Substitutions in an antibody Fv against an Hsp20 protein

The starting design is an antibody Fv that sits across strands and adjoining loops of an Hsp20/alpha crystallin family protein from unclassified Halobacteriales.

Target: MTDGGAEAVDVHEYDDEIRVVADVPGTSRDRIDVRCDGRAVAIRADRDGPPFVARVDLPAYVDDGSGELQFNNGVLEVTFDRDTDPANIGFH

Starting design: VH: EVQLVESGGGLIQPGGSLRLSCAASGLTITDGSMSWVRQAPGKGLEWVSVIKHNGNTLYADSVKGRFTISRDNSKNTLYLQMNSLRAEDTAVYYCARHLVYIDSWGQGTLVTVSS VL: DIQMTQSPSSLSASVGDRVTITCQASQDIRHYLNWYQQKPGKAPKLLIYDADVLHTGVPSRFSGSGSGTDFTFTISSLQPEDIATYYCQQDDSYPWTFGQGTRLEIK

A model of the two together, with the target as the first chain:
């Protein structure tokens, strides 16, 4: 049973990318799932005991197809390219 | 407080057109994706269309070529242009916001297509 | 398209009963399944996402389980306010599809 709460996740903002970092001990890369919808990231990792579950609003828009996932020594790192704010795109 | 308020429904004859609006407050419609979902009277839920944060759109096969989803970001408003309406399009139309999953629904607007 | 089949289509139960509703997907959708409650004349309300994660503010008597193609929704102790129609929905791929619904009534 999950507790339904957000897990602690560190978000690092750079000029050209957003990097999401979480400590997720007791799992493996093939049991980690990350979804992104442009401005939010949802992380689920199945492990012995309760799954790790987190949803995080990002400080900037990202290209949700650009995500690169690394998982080393229980540390999950997901990197997305920054995308142009849709509110500013367009008919200039 | 998040609110999604649909409007523009009504009674129309087959072949007619309507434009639905969904005014959003308490959220920005470009932060995630916006969908229209419909429910025929006494029936289940059917996804109709989505506009993603980046402007890309997708449609259910039943409405492709007849319906157009759009948004006006300056008004924080989602639209559904419905053309060539058919009796089977009769439903309550909900707008829905999703940040990964649907987390907000409007209360719906009824479209009745009848001769 | 992914078809979602709910069982049963309707059921009656007494206050305090354990209620179980199942949902089967026509293909593997991992854990990308949501459960909604819809009361008459109202919009649907999200109860559970990702098969088993309780949405904020939802009472703990509601739960979900399953992965792949077979999913279960449970009300551990039915309350009078739980009269509603319940829908499963997959968000693995477009078109997003819903189960046909399960109408729950109190005996």
């Amino acid at each position: 049973m999950t507790d339904g709460g957000a897990e602690a996740v560190d978000v690092h903002e750079y000029d050209d990318e957003i990097r999401v970092v979480a400590d997720v001990p007791g799992t493996s890369r093939d049991r980690i799932d990350v979804r992104c919808d442009g401005r939010a990231v949802a992380i689920r990792a199945d492990r012995d005991g309760p799954p790790f579950v987190a949803r995080v609003d990002l400080p900037a828009y990202v290209d949700d197809g650009s995500g690169e996932l690394q998982f080393n020594n229980g540390v999950l790192e997901v990197t997305f390219d920054r995308d142009t704010d849709p509110a500013n795109i367009g008919f200039h | 407080e998040v609110q999604l308020v649909e409007s523009g429904g009504g009674l129309i004859q087959p072949g007619g057109s309507l434009r639905l609006s969904c005014a959003a407050s308490g959220l920005t419609i470009t932060d995630g994706s916006m969908s229209w979902v419909r429910q025929a009277p006494g029936k289940g839920l059917e996804w109709v269309s989505v506009i993603k944060h980046n402007g890309n759109t997708l449609y259910a096969d039943s409405v492709k070529g007849r319906f157009t989803i759009s948004r006006d970001n300056s008004k924080n408003t989602l639209y559904l242009q419905m053309n060539s309406l058919r009796a089977e399009d009769t439903a309550v139309y909900y707008c829905a916001r999703h940040l990964v999953y649907i987390d907000s629904w409007g209360q719906g607007t009824l479209v009745t297509v009848s001769s | 398209d992914i078809q979602m089949t709910q069982s049963p289509s309707s059921l009656s139960a007494s206050v305090g009963d354990r209620v179980t509703i199942t949902c089967q997907a026509s293909q593997d959708i991992r854990h990308y399944l949501n459960w909604y409650q819809q009361k008459p004349g109202k919009a649907p309300k999200l109860l559970i996402y990702d098969a088993d994660v309780l949405h904020t503010g939802v009472p703990s008597r509601f739960s979900g389980s399953g992965s792949g193609t077979d999913f279960t929704f449970t009300i551990s102790s039915l309350q009078p306010e739980d009269i509603a129609t319940y829908y499963c929905q997959q968000d693995d791929s477009y078109p997003w599809t819903f189960g046909q619904g399960t109408r729950l009534e109190i005996k």

H: and L: mark the binder's heavy and light chains, each numbered sequentially; unprefixed residues are the target's. The heavy chain meets D37 through A40, R55 and Y61, while the light chain meets D33 and forms salt bridges with R35 and R44. All structures and outcomes here are computed, not measured.

Each step modifies the reference, the best design so far, and only improvements carry forward.

1. Do H:H53→F, L:H31→Q and L:Y32→E weaken binding? The old residues touch G38, D33/R44 and D33/R35, respectively. Yes, predicted binding falls sharply, and the variant cannot be placed reliably. Glutamate may be repelled by D33, to which the tyrosine donated a hydrogen bond.

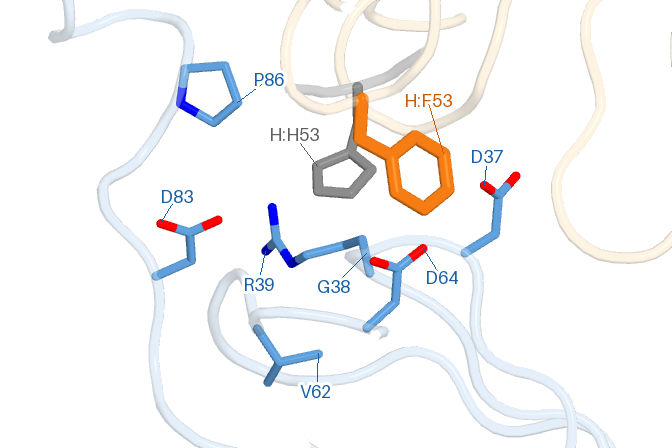
H:H53→F near D37, G38 and D64, laid onto the earlier pose, with the old side chain gray, the new orange and target residues blue. Dashes in these pictures mark polar contacts in a single prediction; a bond that most other predictions lack is treated as absent in the text.

2. Consider H:L99→R, H:D103→E and L:H31→F, where leucine rests against A40 and R55, aspartate grazes R55, and histidine meets D33 and R44. Do they raise, lower or preserve binding? They are predicted to preserve it. H:R99 pairs with D57, H:E103 pairs with R55, and L:F31 keeps the packing. Repulsion between H:R99 and R55, plus a lost H:S33 hydrogen bond, may offset the gains.

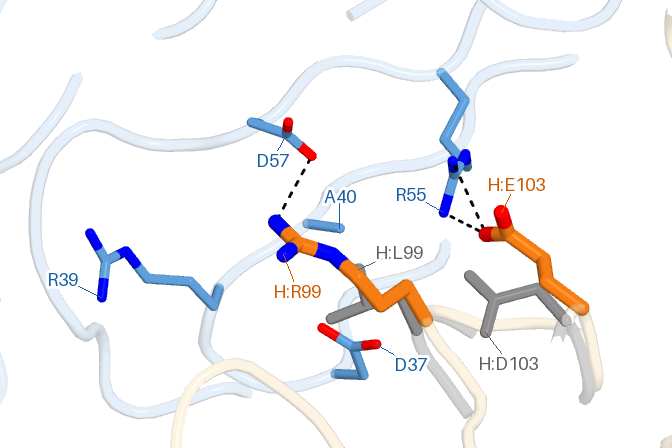
H:L99→R and H:D103→E with A40, R55 and D57.

3. Do H:L99→Y, against A40 and R55, and L:D91→S, replacing a salt-bridge partner of R35, affect binding? They seem to: modelled binding weakens. No dependable pose emerges, but serine cannot balance R35's charge, a plausible cost.

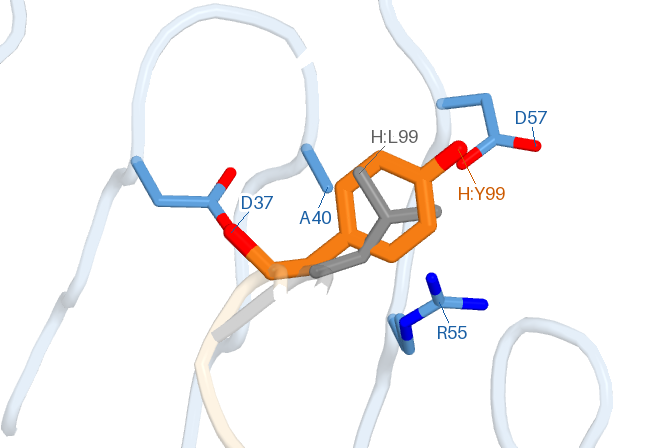
H:L99→Y with D37, A40, R55 and D57.

4. What happens to affinity with L:R30→I, L:Y32→E and L:L54→P? The arginine grazes D33, the tyrosine engages D33 and R35, and the leucine brushes T2. Predicted affinity decreases. The pose is uncertain; an acid beside D33 is again suspect, though proline could also distort its loop.

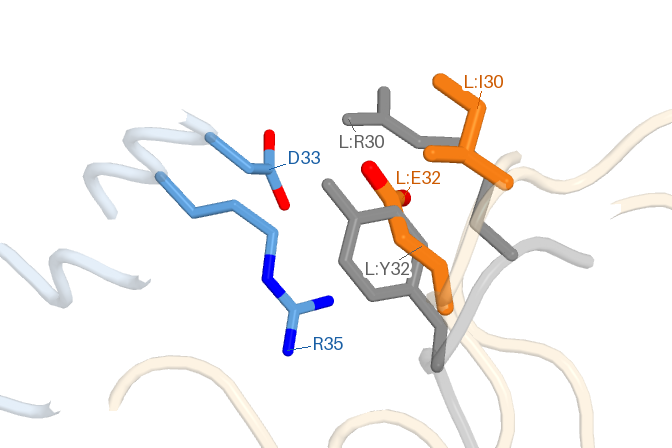
L:Y32→E and L:R30→I with D33 and R35.

5. Do H:T30→N, H:H53→L and L:R30→H help or harm? The threonine hydrogen-bonds to Y61 and touches P86, the histidine lies against G38, and the arginine skims D33. They harm predicted binding. With no trustworthy pose, contacts cannot explain why.

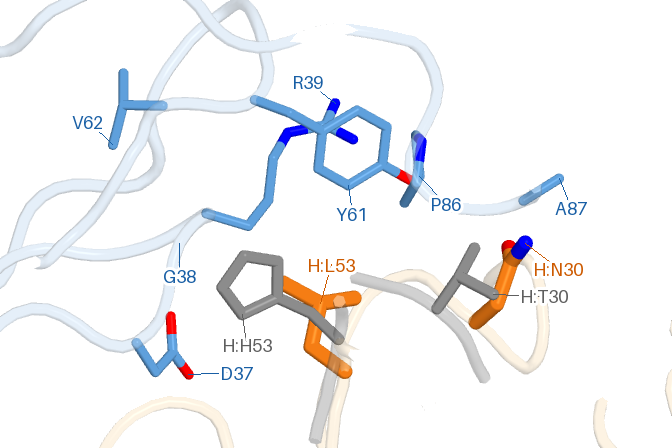
H:H53→L and H:T30→N with G38, Y61 and P86.

6. Is the interaction likely to be reinforced by H:G32→D, H:L99→R and L:D50→N? The glycine brushes D37, the leucine meets A40 and R55, and the aspartate bonds to R35 and R44. No, it is predicted to stay about level. H:R99 reaches D57 but lies near the positive R39 and R55, and lost salt bridges to R35 and R39 may cancel any benefit.

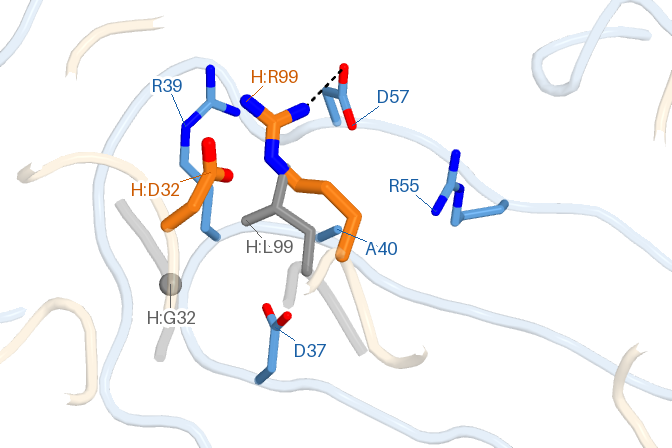
H:L99→R and H:G32→D with R39, R55 and D57.

7. Do H:D103→Q, just within reach of R55, and L:H31→W, against D33 and R44, weaken binding? Yes, according to the prediction. No clear placement results; tryptophan may be too bulky here, or the charge near R55 may be missed.

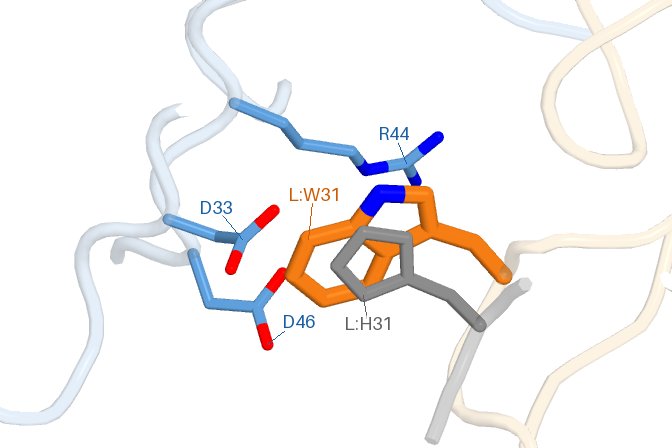
L:H31→W with D33, R44 and D46.

8. Consider H:H53→F, H:L99→Y and L:D91→S, at contacts with G38, A40/R55 and R35, respectively. Do they raise, lower or preserve binding? They greatly lower predicted binding, leaving the pose unresolved. Only H:H53→F separates this from step 3, so the deeper fall suggests that phenylalanine poorly replaces the smaller, polar histidine.

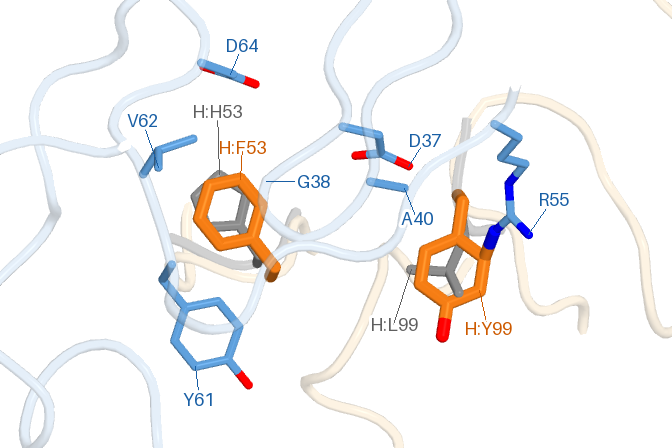
H:H53→F and H:L99→Y with G38, A40 and R55.

9. Do H:L99→Y, beside A40 and R55, and L:V53→I, against the target's own V53, affect binding? They seem to: computed binding improves, and this becomes the reference. H:Y99 keeps leucine's contacts, adds R39, and hydrogen-bonds to D57 and the R55 backbone; L:I53 still meets V53. Tyrosine plausibly offers packing and polarity without arginine's repulsion, though either substitution may contribute.

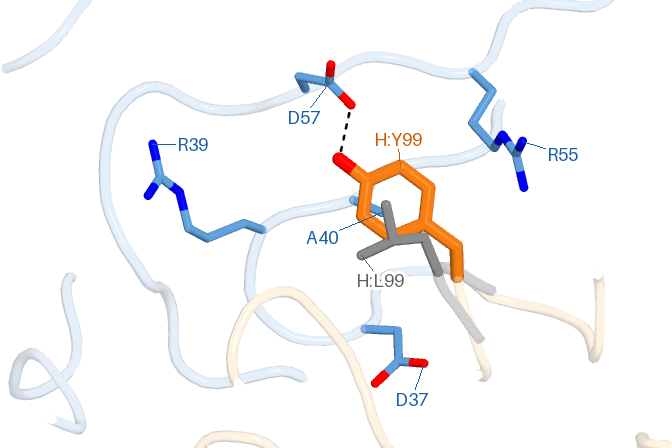
H:L99→Y with R39, A40, R55 and D57.

10. How does affinity respond to H:D31→T, L:Y32→L and L:I53→M? The aspartate bonds to R39 and Y61, the tyrosine holds D33 and R35, and the isoleucine touches V53. Predicted affinity drops steeply. H:T31 keeps only packing against R39, L:M53 stays on V53, and L:L32 scarcely reaches its partners. The lost polar bonds and aromatic packing probably matter.

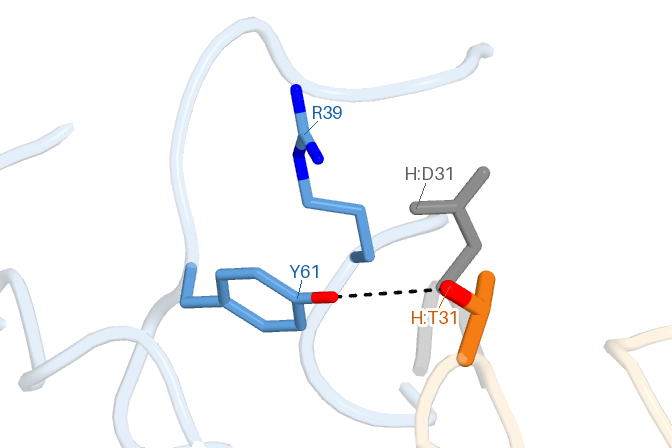
H:D31→T with R39 and Y61.

11. Do H:G32→V, H:Y99→H and L:Y32→M help or harm? The glycine grazes D37, H:Y99 spans R39, A40, R55 and D57, and L:Y32 engages D33 and R35. They harm modelled binding. Valine finds no lasting contact, histidine keeps hydrogen bonds but packs only against R55, and methionine loses D33. Both tyrosines may fill their sites better.

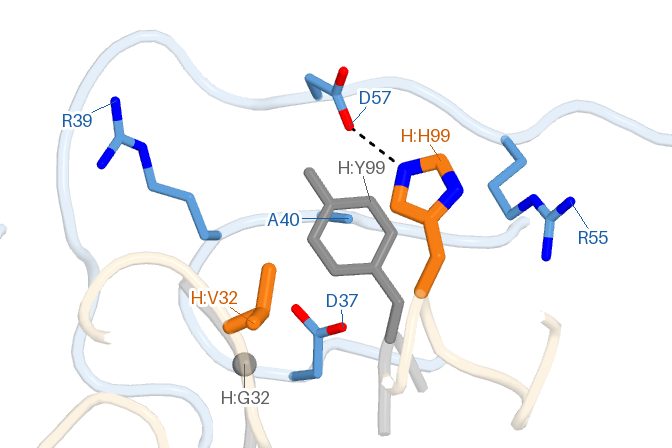
H:Y99→H and H:G32→V with D37, R55 and D57.

12. Are H:D31→G, H:Y101→F and L:H31→R likely to reinforce the interaction? The aspartate bonds to R39 and Y61, the tyrosine brushes R35 and R55, and the histidine meets D33 and R44. Yes, it is predicted to strengthen, giving a new reference. The pose shifts: H:F101 settles against R55, and L:R31 forms a salt bridge with D46 despite nearby R44. These gains may outweigh the aspartate's lost bonds.

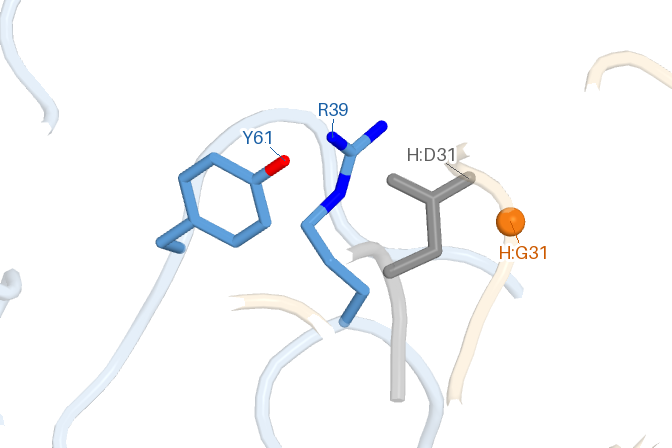
H:D31→G with R39 and Y61.

13. Do H:T30→D, H:S33→W and L:H55→E weaken binding? The threonine now only grazes Y61, the serine has no stable contact, and the histidine skims R55. No, predicted binding strengthens, and all three join the reference. H:D30 hydrogen-bonds to Y61, H:W33 covers D37 and bonds to its backbone, and L:E55 replaces H:D103 as R55's salt-bridge partner. Engaging underused positions probably explains the gain.

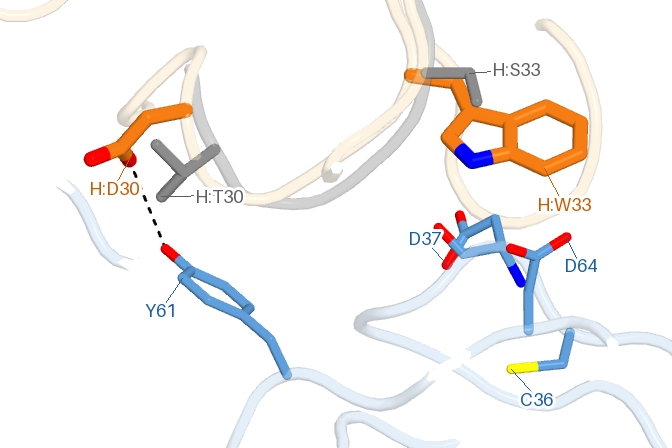
H:T30→D and H:S33→W with D37 and Y61, the earlier binder laid onto the variant's pose.

14. Consider H:H98→E, L:D92→K and L:W96→L, where only the histidine has a steady contact, a backbone hydrogen bond with R39. Do they raise, lower or preserve binding? They lower it in the model. That bond disappears, and H:E98 brushes D37, which may repel it. Neither light-chain replacement holds the target, though indirect effects are possible.

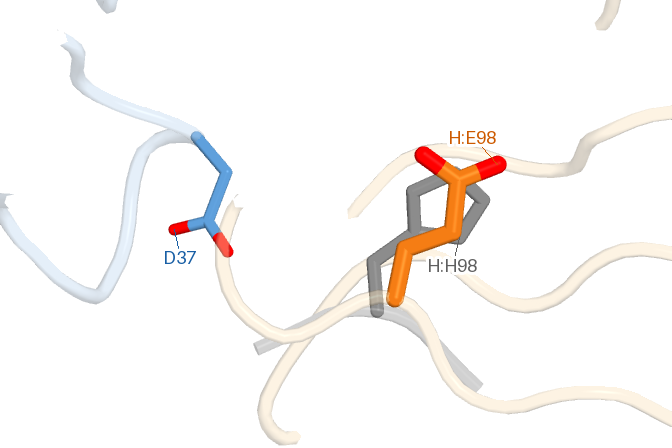
H:H98→E with D37.

15. Do H:W33→Y, H:H98→D and L:E55→Y, replacing partners of D37, R39 and R55, respectively, affect binding? They seem to: predicted binding weakens greatly. H:Y33 bonds to D64 instead of the D37 backbone, H:D98 loses R39, and L:Y55 hardly reaches R55, which pairs with H:D103 again. An acid near D37 is once more a possible cause.

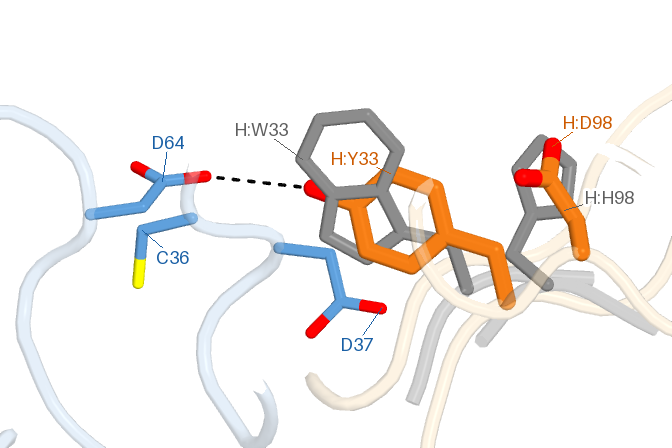
H:W33→Y and H:H98→D with C36, D37 and D64.

16. What do H:D30→F and L:Y49→M do to affinity? The aspartate hydrogen-bonds to Y61, and the framework tyrosine lightly touches V53 and R55. Predicted affinity shows no discernible change, so the reference stands. L:M49 rests against R55, perhaps compensating for the lost Y61 bond.

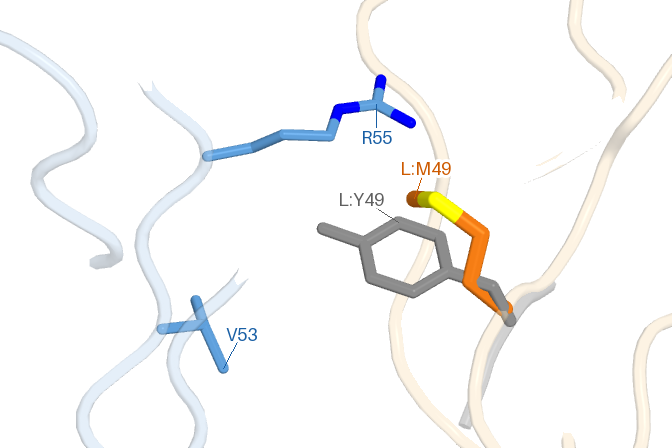
L:Y49→M with V53 and R55.

17. Do H:V100→W, H:F101→D and L:R31→W help or harm? The valine nestles among R35, A40, V41, A42 and R55, the phenylalanine shares that patch, and the arginine meets R44 and D46. They severely harm predicted binding. In a shifted pose, H:W100 loses A40, V41 and R55, H:D101 trades packing for an R55 salt bridge, and L:W31 loses D46. The new charge pair apparently cannot offset these losses.

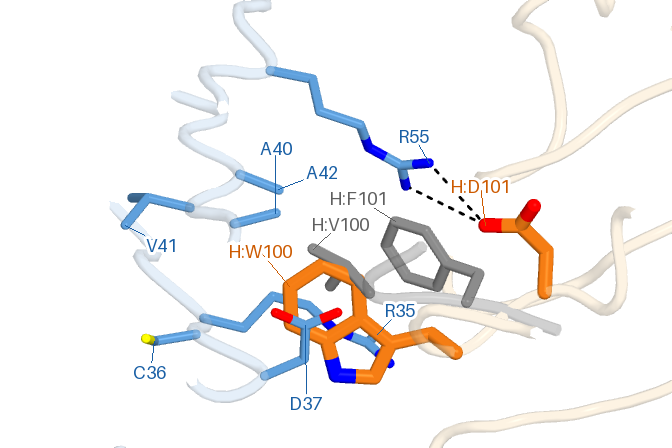
H:V100→W and H:F101→D with R35, A40, A42 and R55.

The best design comes from step 13 and carries H:T30→D, H:D31→G, H:S33→W, H:L99→Y, H:Y101→F, L:H31→R, L:V53→I and L:H55→E. It is predicted to bind far better than the start, with moderate confidence in its interface.

Final design: VH: EVQLVESGGGLIQPGGSLRLSCAASGLTIDGGWMSWVRQAPGKGLEWVSVIKHNGNTLYADSVKGRFTISRDNSKNTLYLQMNSLRAEDTAVYYCARHYVFIDSWGQGTLVTVSS VL: DIQMTQSPSSLSASVGDRVTITCQASQDIRRYLNWYQQKPGKAPKLLIYDADILETGVPSRFSGSGSGTDFTFTISSLQPEDIATYYCQQDDSYPWTFGQGTRLEIK

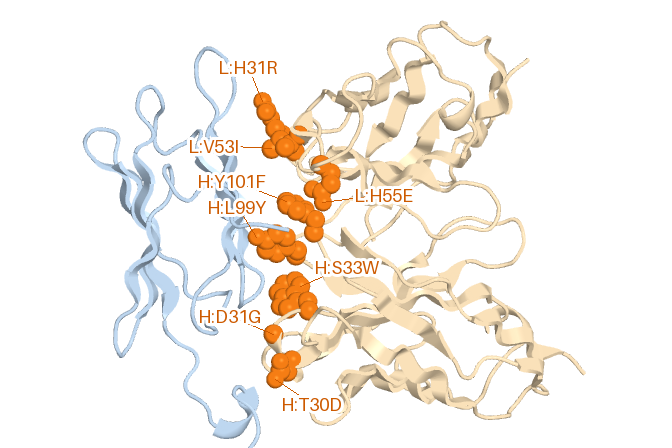
The final complex, target pale blue and binder pale orange, with side chains that differ from the start as orange spheres.

What does this target want from a binder? The predictions favor a hydrophobic center, compact H:V100 and aromatic H:F101, over A42 and between R35 and R55, with H:Y99 reaching D57. Around it they favor acids facing the target's arginines: L:D50 and L:D91 at R35, L:D52 at R44, and L:E55 at R55. Rings that can hydrogen-bond suit the acidic patches, with L:Y32 at D33 and H:W33 and H:H53 at D37, while the long, basic L:R31 reaches D46.

The predictions disfavor acids replacing H:H98, nonpolar replacements for H:H53, tryptophan at L:31, and losing L:Y32 or L:D91. Because substitutions came in groups, these individual preferences remain inferences. New salt bridges did not always improve predicted binding; the gains came when polar bonds and packing were added together.